# Reshaping an antibody interface for a DUF4242 protein

How can an antibody grip a surface where acidic and basic side chains lie among nonpolar patches and exposed backbone? This site on the DUF4242 domain-containing protein from Hyphomonas sp. posed that problem across its helices, strands and loops.

Target sequence: MTEQRFTIHQTGSTQELDAIHRALADEPAITAIVEESGRHYSVPDGDDLPEWTALRVYCQTDGDVAAFMDALRHRLAERLGWQVVNEVTFASF

Starting antibody Fv: VH: EVQLVESGGGLVQPGGSLRLSCAASGLTLSDDNMRWVRQAPGKGLEWVSLIYGESLIYYADSVKGRFIISRHNSKNILYLQMNSLRAEDTAVYFCARLNRRNALDVWGQGTAVTVSA VL: DIQLTQSPSFLSASVGDRVTITCRASQGVFDLLAWYQQKPGRAPKLLIYAASSLQSGVPSRFSGSGSGTVFTLTISSLQPEDFATYYCQQNFTRSSTFGQGTKLEIK

Folding the sequences together gives this model.
Amino acid sequence: MTEQRFTIHQTGSTQELDAIHRALADEPAITAIVEESGRHYSVPDGDDLPEWTALRVYCQTDGDVAAFMDALRHRLAERLGWQVVNEVTFASF
Amino acid sequence: EVQLVESGGGLVQPGGSLRLSCAASGLTLSDDNMRWVRQAPGKGLEWVSLIYGESLIYYADSVKGRFIISRHNSKNILYLQMNSLRAEDTAVYFCARLNRRNALDVWGQGTAVTVSA
Amino acid sequence: DIQLTQSPSFLSASVGDRVTITCRASQGVFDLLAWYQQKPGRAPKLLIYAASSLQSGVPSRFSGSGSGTVFTLTISSLQPEDFATYYCQQNFTRSSTFGQGTKLEIK
């Protein structure tokens, strides 16, 4: 078992990310989740930049965090549907 | 605005049972990571149990098999059923919420449990 | 279980002093450490989350630092209302643990 972390994030909306957060309660390998938010400075002359929200997810896995993330994506899709899972981005540190 | 209120503490003999209640207002217990934490007289804080979502339930080793955490979603009440009580279970029991920033930001006032012959 | 050891266990200080409390974890917990203040007969109150982030409504004289296994809570200028016991807590594992506490008395 190796301690690993990754993020799941969404820009603009938080609806799908909130559903995922609740579903993560059923994942025994996930030990902690920390929510963060902020803004991207991707449009220099815009004052109203879209807000991002991220879940920093901490887990204990036997293997590669990328493989865990991929398996998790598929389990979440089975439970919530791809229309939810496709609205968020999984990223490793 | 968010409030947790514990009740059901009291004096009980060893081997007895008590059920603690934690009534919540300003939050929905079924959406939150809820904890029981206890504090023996003059001692530090000790995590007891958690409930989160539909199926995530965990216990400290010292209470496993004797204590049962549950909730009533429509009444918005968290419970701790304590069976086979021992002198070392004597403590003030708090319910608390682990927020999305991974910290216990809301606590009840506590309810006292005394286990004595 | 991850053990948290606080130092000192007891501290006596004067109003205006700078106070530092240390929490050491038996293994790494990233920045998943919180600090709480508890006054006698009261529930704990969250001060610091994620090792260094100040909880809303907490005075700016409180600050936290550290990551991994060693963490500190600092009170930059001690006030009479800061008489309390202080606890660290790791929330990296589900069986989260608290330090044994640091009792701060004001001279």

Antibody residues are labelled heavy or light and numbered sequentially along each chain. Each step altered the template, the best design so far. None of these antibodies was made or assayed; all structures and outcomes were computed.

## 1. Heavy Asn102 to Leu

Heavy Asn102, in CDR-H3, rested against target Val34. With leucine there, the design scored far below the template. No reliable binding pose emerged, leaving the cause uncertain.

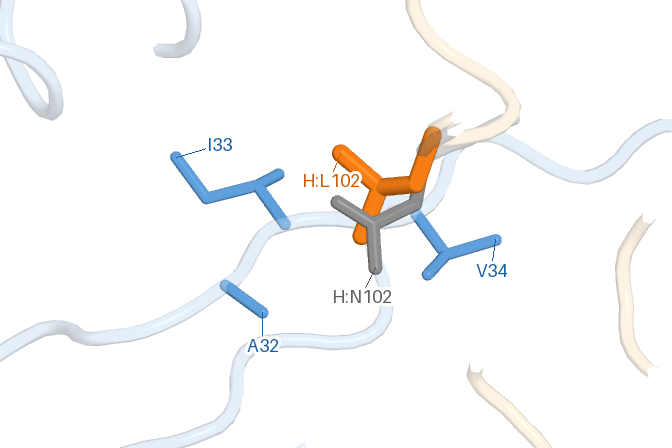
Heavy Asn102 (gray) to Leu (orange), with target Ala32, Ile33 and Val34 (blue). The close-ups each come from a single predicted structure, whose polar contacts are dashed; the description keeps to bonds found in a majority of the models.

## 2. Light Phe92 to Val

In CDR-L3, light Phe92 touched target Glu3 and Tyr58 and made a backbone hydrogen bond to Thr31. Valine was predicted to bind much worse. The complex could not be modelled dependably; perhaps this short, branched side chain lacked the necessary reach.

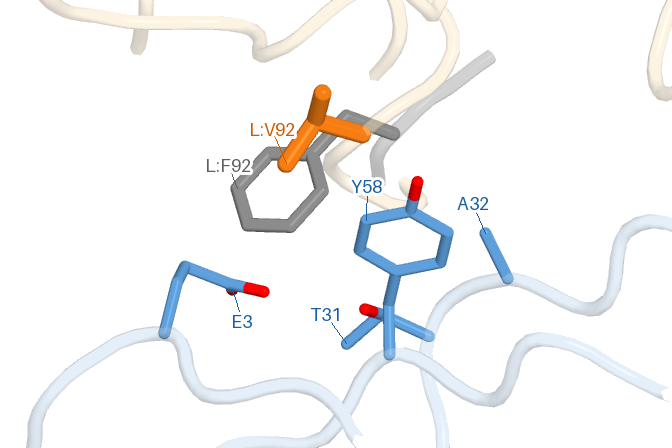
Light Phe92 to Val, with target Glu3, Thr31 and Tyr58.

## 3. Heavy Asn102 to Phe

An aromatic ring next replaced the asparagine beside target Val34. It underperformed badly in silico and gave no trustworthy pose. Together with leucine, this suggested a position unsuited to larger, nonpolar residues.

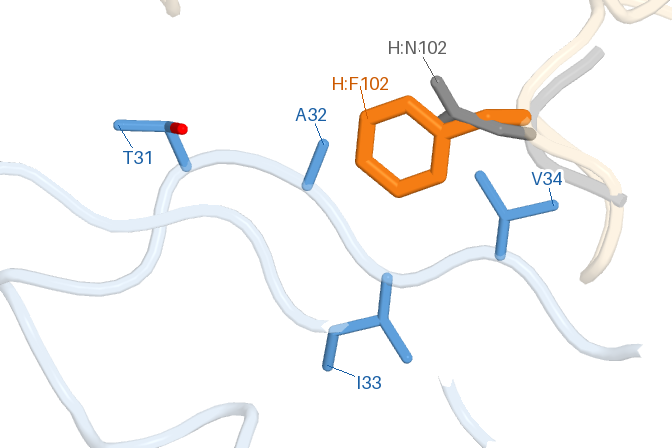
Heavy Asn102 to Phe, with target Thr31 through Val34.

## 4. Light Leu32 to Arg

Light Leu32, in CDR-L1, lay against target Tyr58. Arginine was expected to hurt severely. The antibody's placement became uncertain, possibly because a long, charged side chain had entered a snug nonpolar contact.

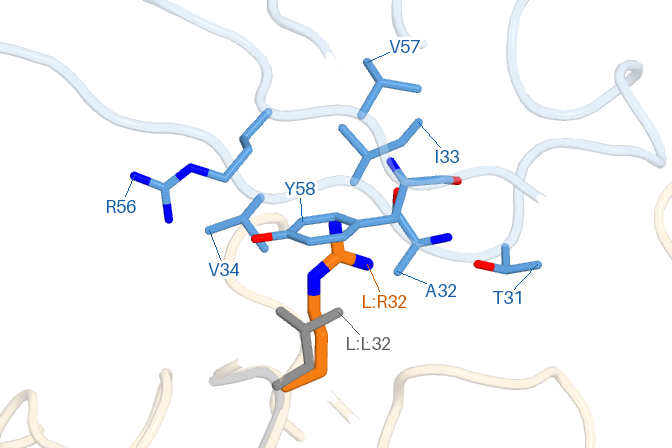
Light Leu32 to Arg, overlaid on the earlier pose, with target Val34, Arg56 and Tyr58.

## 5. Heavy Asn99 to Ser and heavy Arg100 to Asp

Within CDR-H3, Asn99 had no steady partner. Arg100 formed salt bridges with target Asp18 and Glu35, leaned on His21, and paired backbones with Glu35. The combined replacements were predicted to diminish binding sharply, and no credible pose remained. Charge reversal beside two acids was the likely cause, although neither replacement was tried alone.

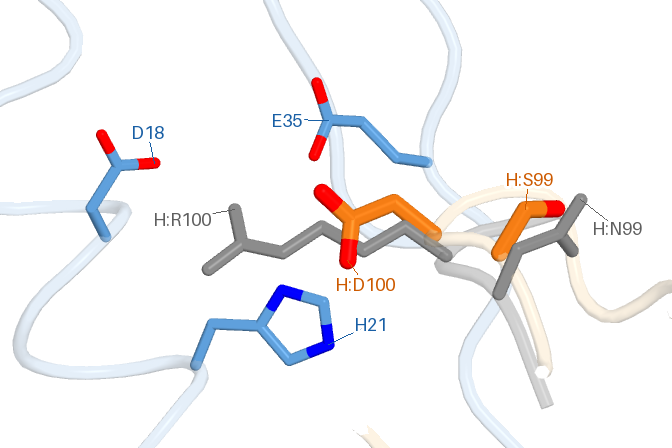
Heavy Asn99 to Ser and Arg100 to Asp, with target Asp18, His21 and Glu35.

## 6. Heavy Tyr52 to Asn

Heavy Tyr52, in CDR-H2, faced a target helix, hydrogen-bonding to His21 and touching Ala25. Asparagine outperformed it in silico and entered the template.

It kept the Ala25 contact, while heavy Arg100 took over bonding to target His21 and heavy Leu56 reached target Pro28. Heavy Asn102 lost touch with target Val34, as did light Phe92 with target Tyr58. The smaller residue may have let the loops settle differently.

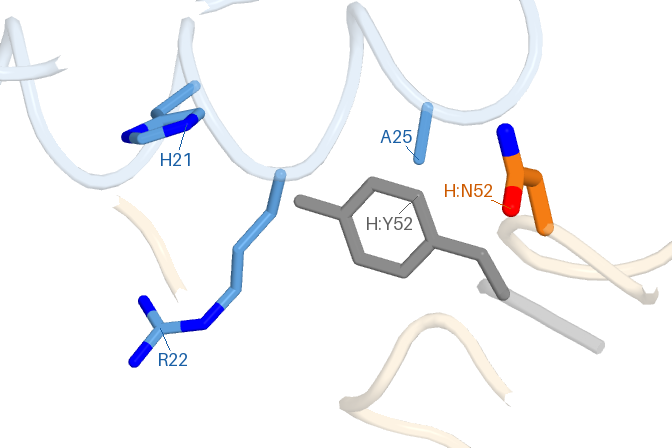
Heavy Tyr52 to Asn, with target His21, Arg22 and Ala25.

## 7. Light Phe92 to Arg

Light Phe92 now touched only target Glu3. Arginine scored about level with the template and was not kept. It added a salt bridge to Glu3, and heavy Asp31 met target Arg22, but the cost of stripping water from the charges may have offset any gain.

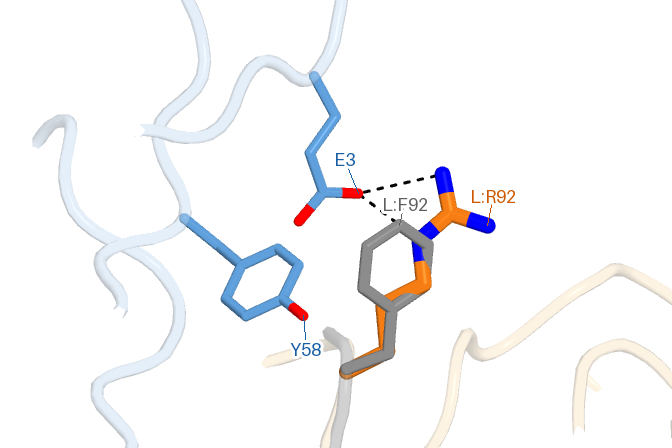
Light Phe92 to Arg, with target Glu3 and Tyr58.

## 8. Light Phe92 to Leu

The same phenylalanine, still against target Glu3, was changed to leucine. This design was predicted to bind better and became the template. Leucine contacted target Glu3 and Tyr58 and restored the backbone hydrogen bond to Thr31. It plausibly reached farther than valine while fitting more easily than phenylalanine or arginine.

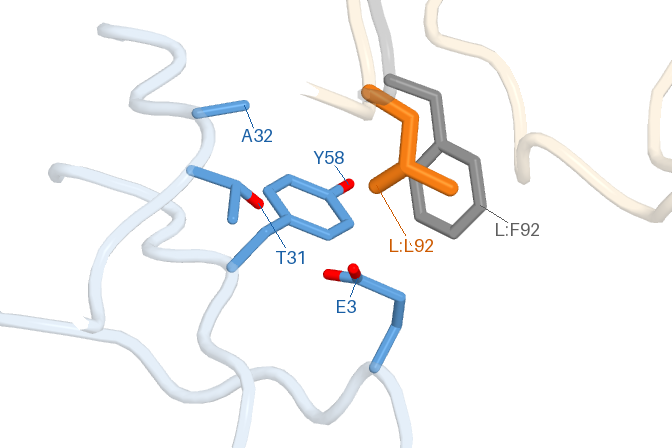
Light Phe92 to Leu, with target Glu3, Thr31 and Tyr58.

## 9. Light Phe30 to Asp and light Asn91 to Thr

Phe30, in CDR-L1, lay against target Arg5 and Tyr58; Asn91, in CDR-L3, grazed target Thr31 and Ala32. Together the replacements were predicted to boost binding, and both were carried forward.

Light Asp30 formed salt bridges with target Arg5 and Arg56 and a hydrogen bond to Tyr58, while light Thr91 stayed peripheral. Light Leu32 gained target Val34, though light Arg94 lost its bonds to the target backbone at Glu27 and Ile30. Charge pairing offered a likely explanation, but the two contributions could not be separated.

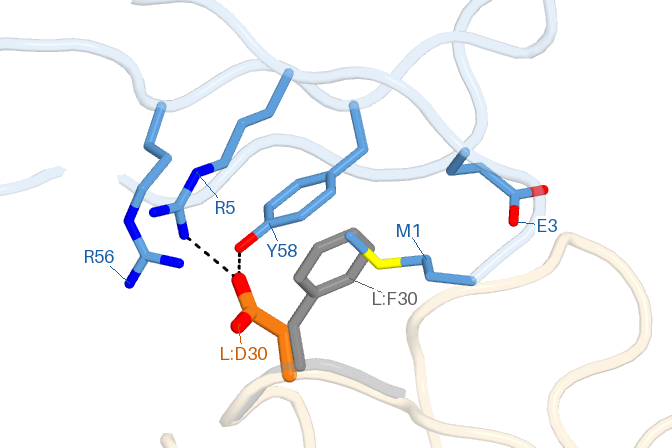
Light Phe30 to Asp, with target Arg5, Arg56 and Tyr58.

## 10. Light Leu32 to Phe

Light Leu32 now nestled against target Val34 and Tyr58. Phenylalanine scored far below it, with no convincing pose. Since arginine had also fared poorly, limited room seemed a better explanation than charge alone.

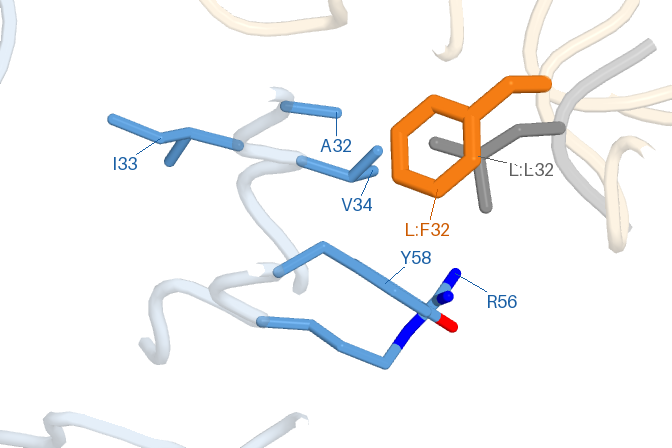
Light Leu32 to Phe, with target Val34, Arg56 and Tyr58.

## 11. Heavy Arg101 to Asp

Heavy Arg101, in CDR-H3, hydrogen-bonded to the backbone of target Glu35. The replacement was expected to hurt greatly. Aspartate only brushed Glu35, and light Asp30 lost its bridge to target Arg56. A short acid probably could not supply the bond and faced repulsion from nearby glutamates.

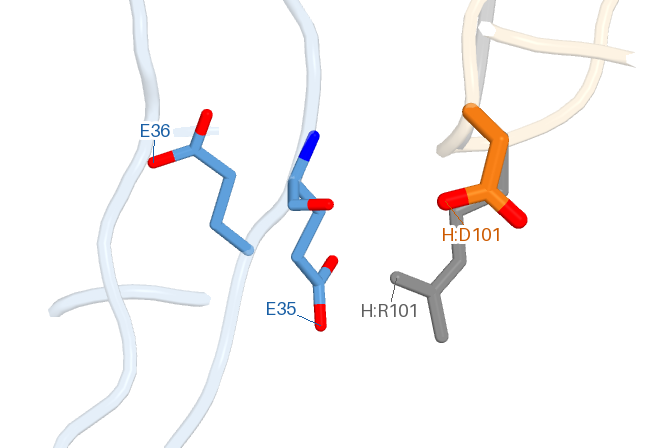
Heavy Arg101 to Asp, with target Glu35 and Glu36.

## 12. Light Leu92 to Arg

Light Leu92 touched target Met1, Glu3 and Tyr58, with a backbone bond to Thr31. Arginine underperformed in silico. It traded those contacts for a salt bridge to Glu3, apparently a poor exchange. Light Arg94 regained its bond to target Ile30, but light Asp30 lost target Arg56, and light Asp31 approached the similarly charged target Glu36.

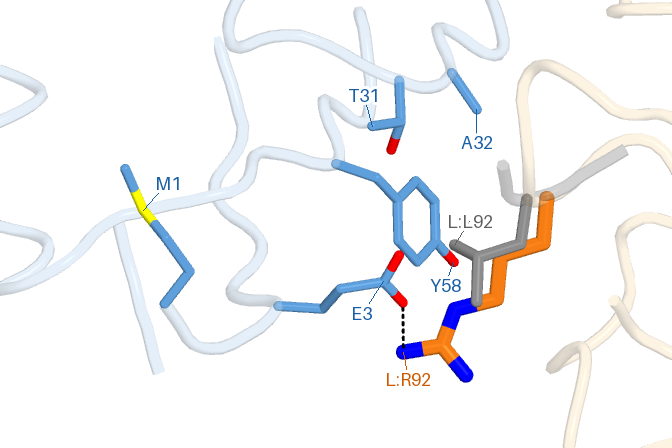
Light Leu92 to Arg, with target Met1, Glu3, Thr31 and Tyr58.

## 13. Heavy Arg100 to Lys

Heavy Arg100 engaged target Asp18, His21 and Glu35 but sat near the target's positive Arg22. Lysine was predicted to bind about equally well, so arginine stayed.

Lysine preserved the Asp18 bridge, packing and backbone pairing, while losing the Glu35 bridge and His21 hydrogen bond. Less repulsion from Arg22, and renewed bonds from light Arg94 to target Glu27 and Ile30, may have compensated.

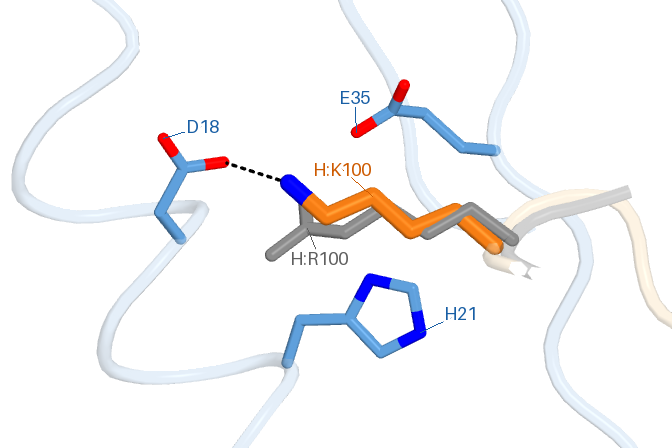
Heavy Arg100 to Lys, with target Asp18, His21 and Glu35.

## 14. Light Arg94 to Lys

Light Arg94, in CDR-L3, hydrogen-bonded to the backbone of target Pro28 and rested on Thr31. Lysine scored above the template and was adopted. It made the same contacts, so these did not explain the gain.

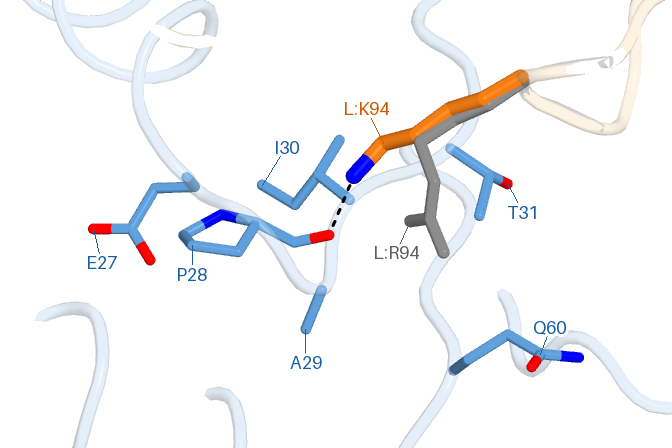
Light Arg94 to Lys, with target Glu27 through Thr31.

## 15. Heavy Asp31 to His

Heavy Asp31, in CDR-H1, scarcely reached target Arg22. Histidine left predicted binding essentially unchanged and was not retained. It made fuller contact with Arg22, which apparently added little.

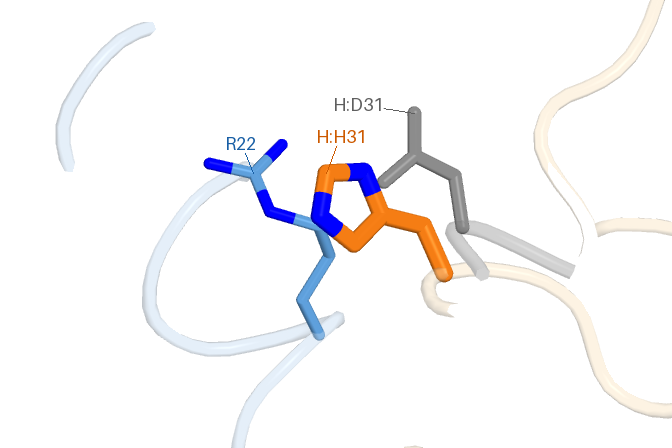
Heavy Asp31 to His, with target Arg22.

## What the predictions favored

The best design came from step 14 and scored far above the start, with a confidently modelled interface. It carried heavy Tyr52 to Asn and four light replacements: Phe30 to Asp, Asn91 to Thr, Phe92 to Leu and Arg94 to Lys.

Final sequence: VH: EVQLVESGGGLVQPGGSLRLSCAASGLTLSDDNMRWVRQAPGKGLEWVSLINGESLIYYADSVKGRFIISRHNSKNILYLQMNSLRAEDTAVYFCARLNRRNALDVWGQGTAVTVSA VL: DIQLTQSPSFLSASVGDRVTITCRASQGVDDLLAWYQQKPGRAPKLLIYAASSLQSGVPSRFSGSGSGTVFTLTISSLQPEDFATYYCQQTLTKSSTFGQGTKLEIK

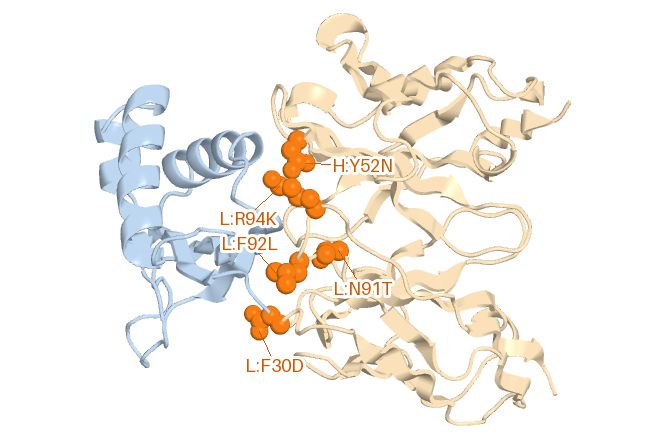
The final complex, with the target pale blue, the antibody pale orange and changed side chains as orange spheres.

On the heavy chain, the predictions favored a positive residue at 100 facing target Asp18 and Glu35, arginine at 101 reaching the Glu35 backbone, and compact asparagine at 52 against target Ala25.

On the light chain, they favored aspartate at 30, introduced alongside Thr91, facing target Arg5 and Arg56. Leucines at 32 and 92 suited the surface around target Tyr58, and lysine at 94 suited the backbone of target Pro28.

The predictions argued against acids at heavy 101 and probably 100, larger hydrophobic residues at heavy 102, extra bulk at light 32, and either shortening light 92 or trading its packing for a salt bridge.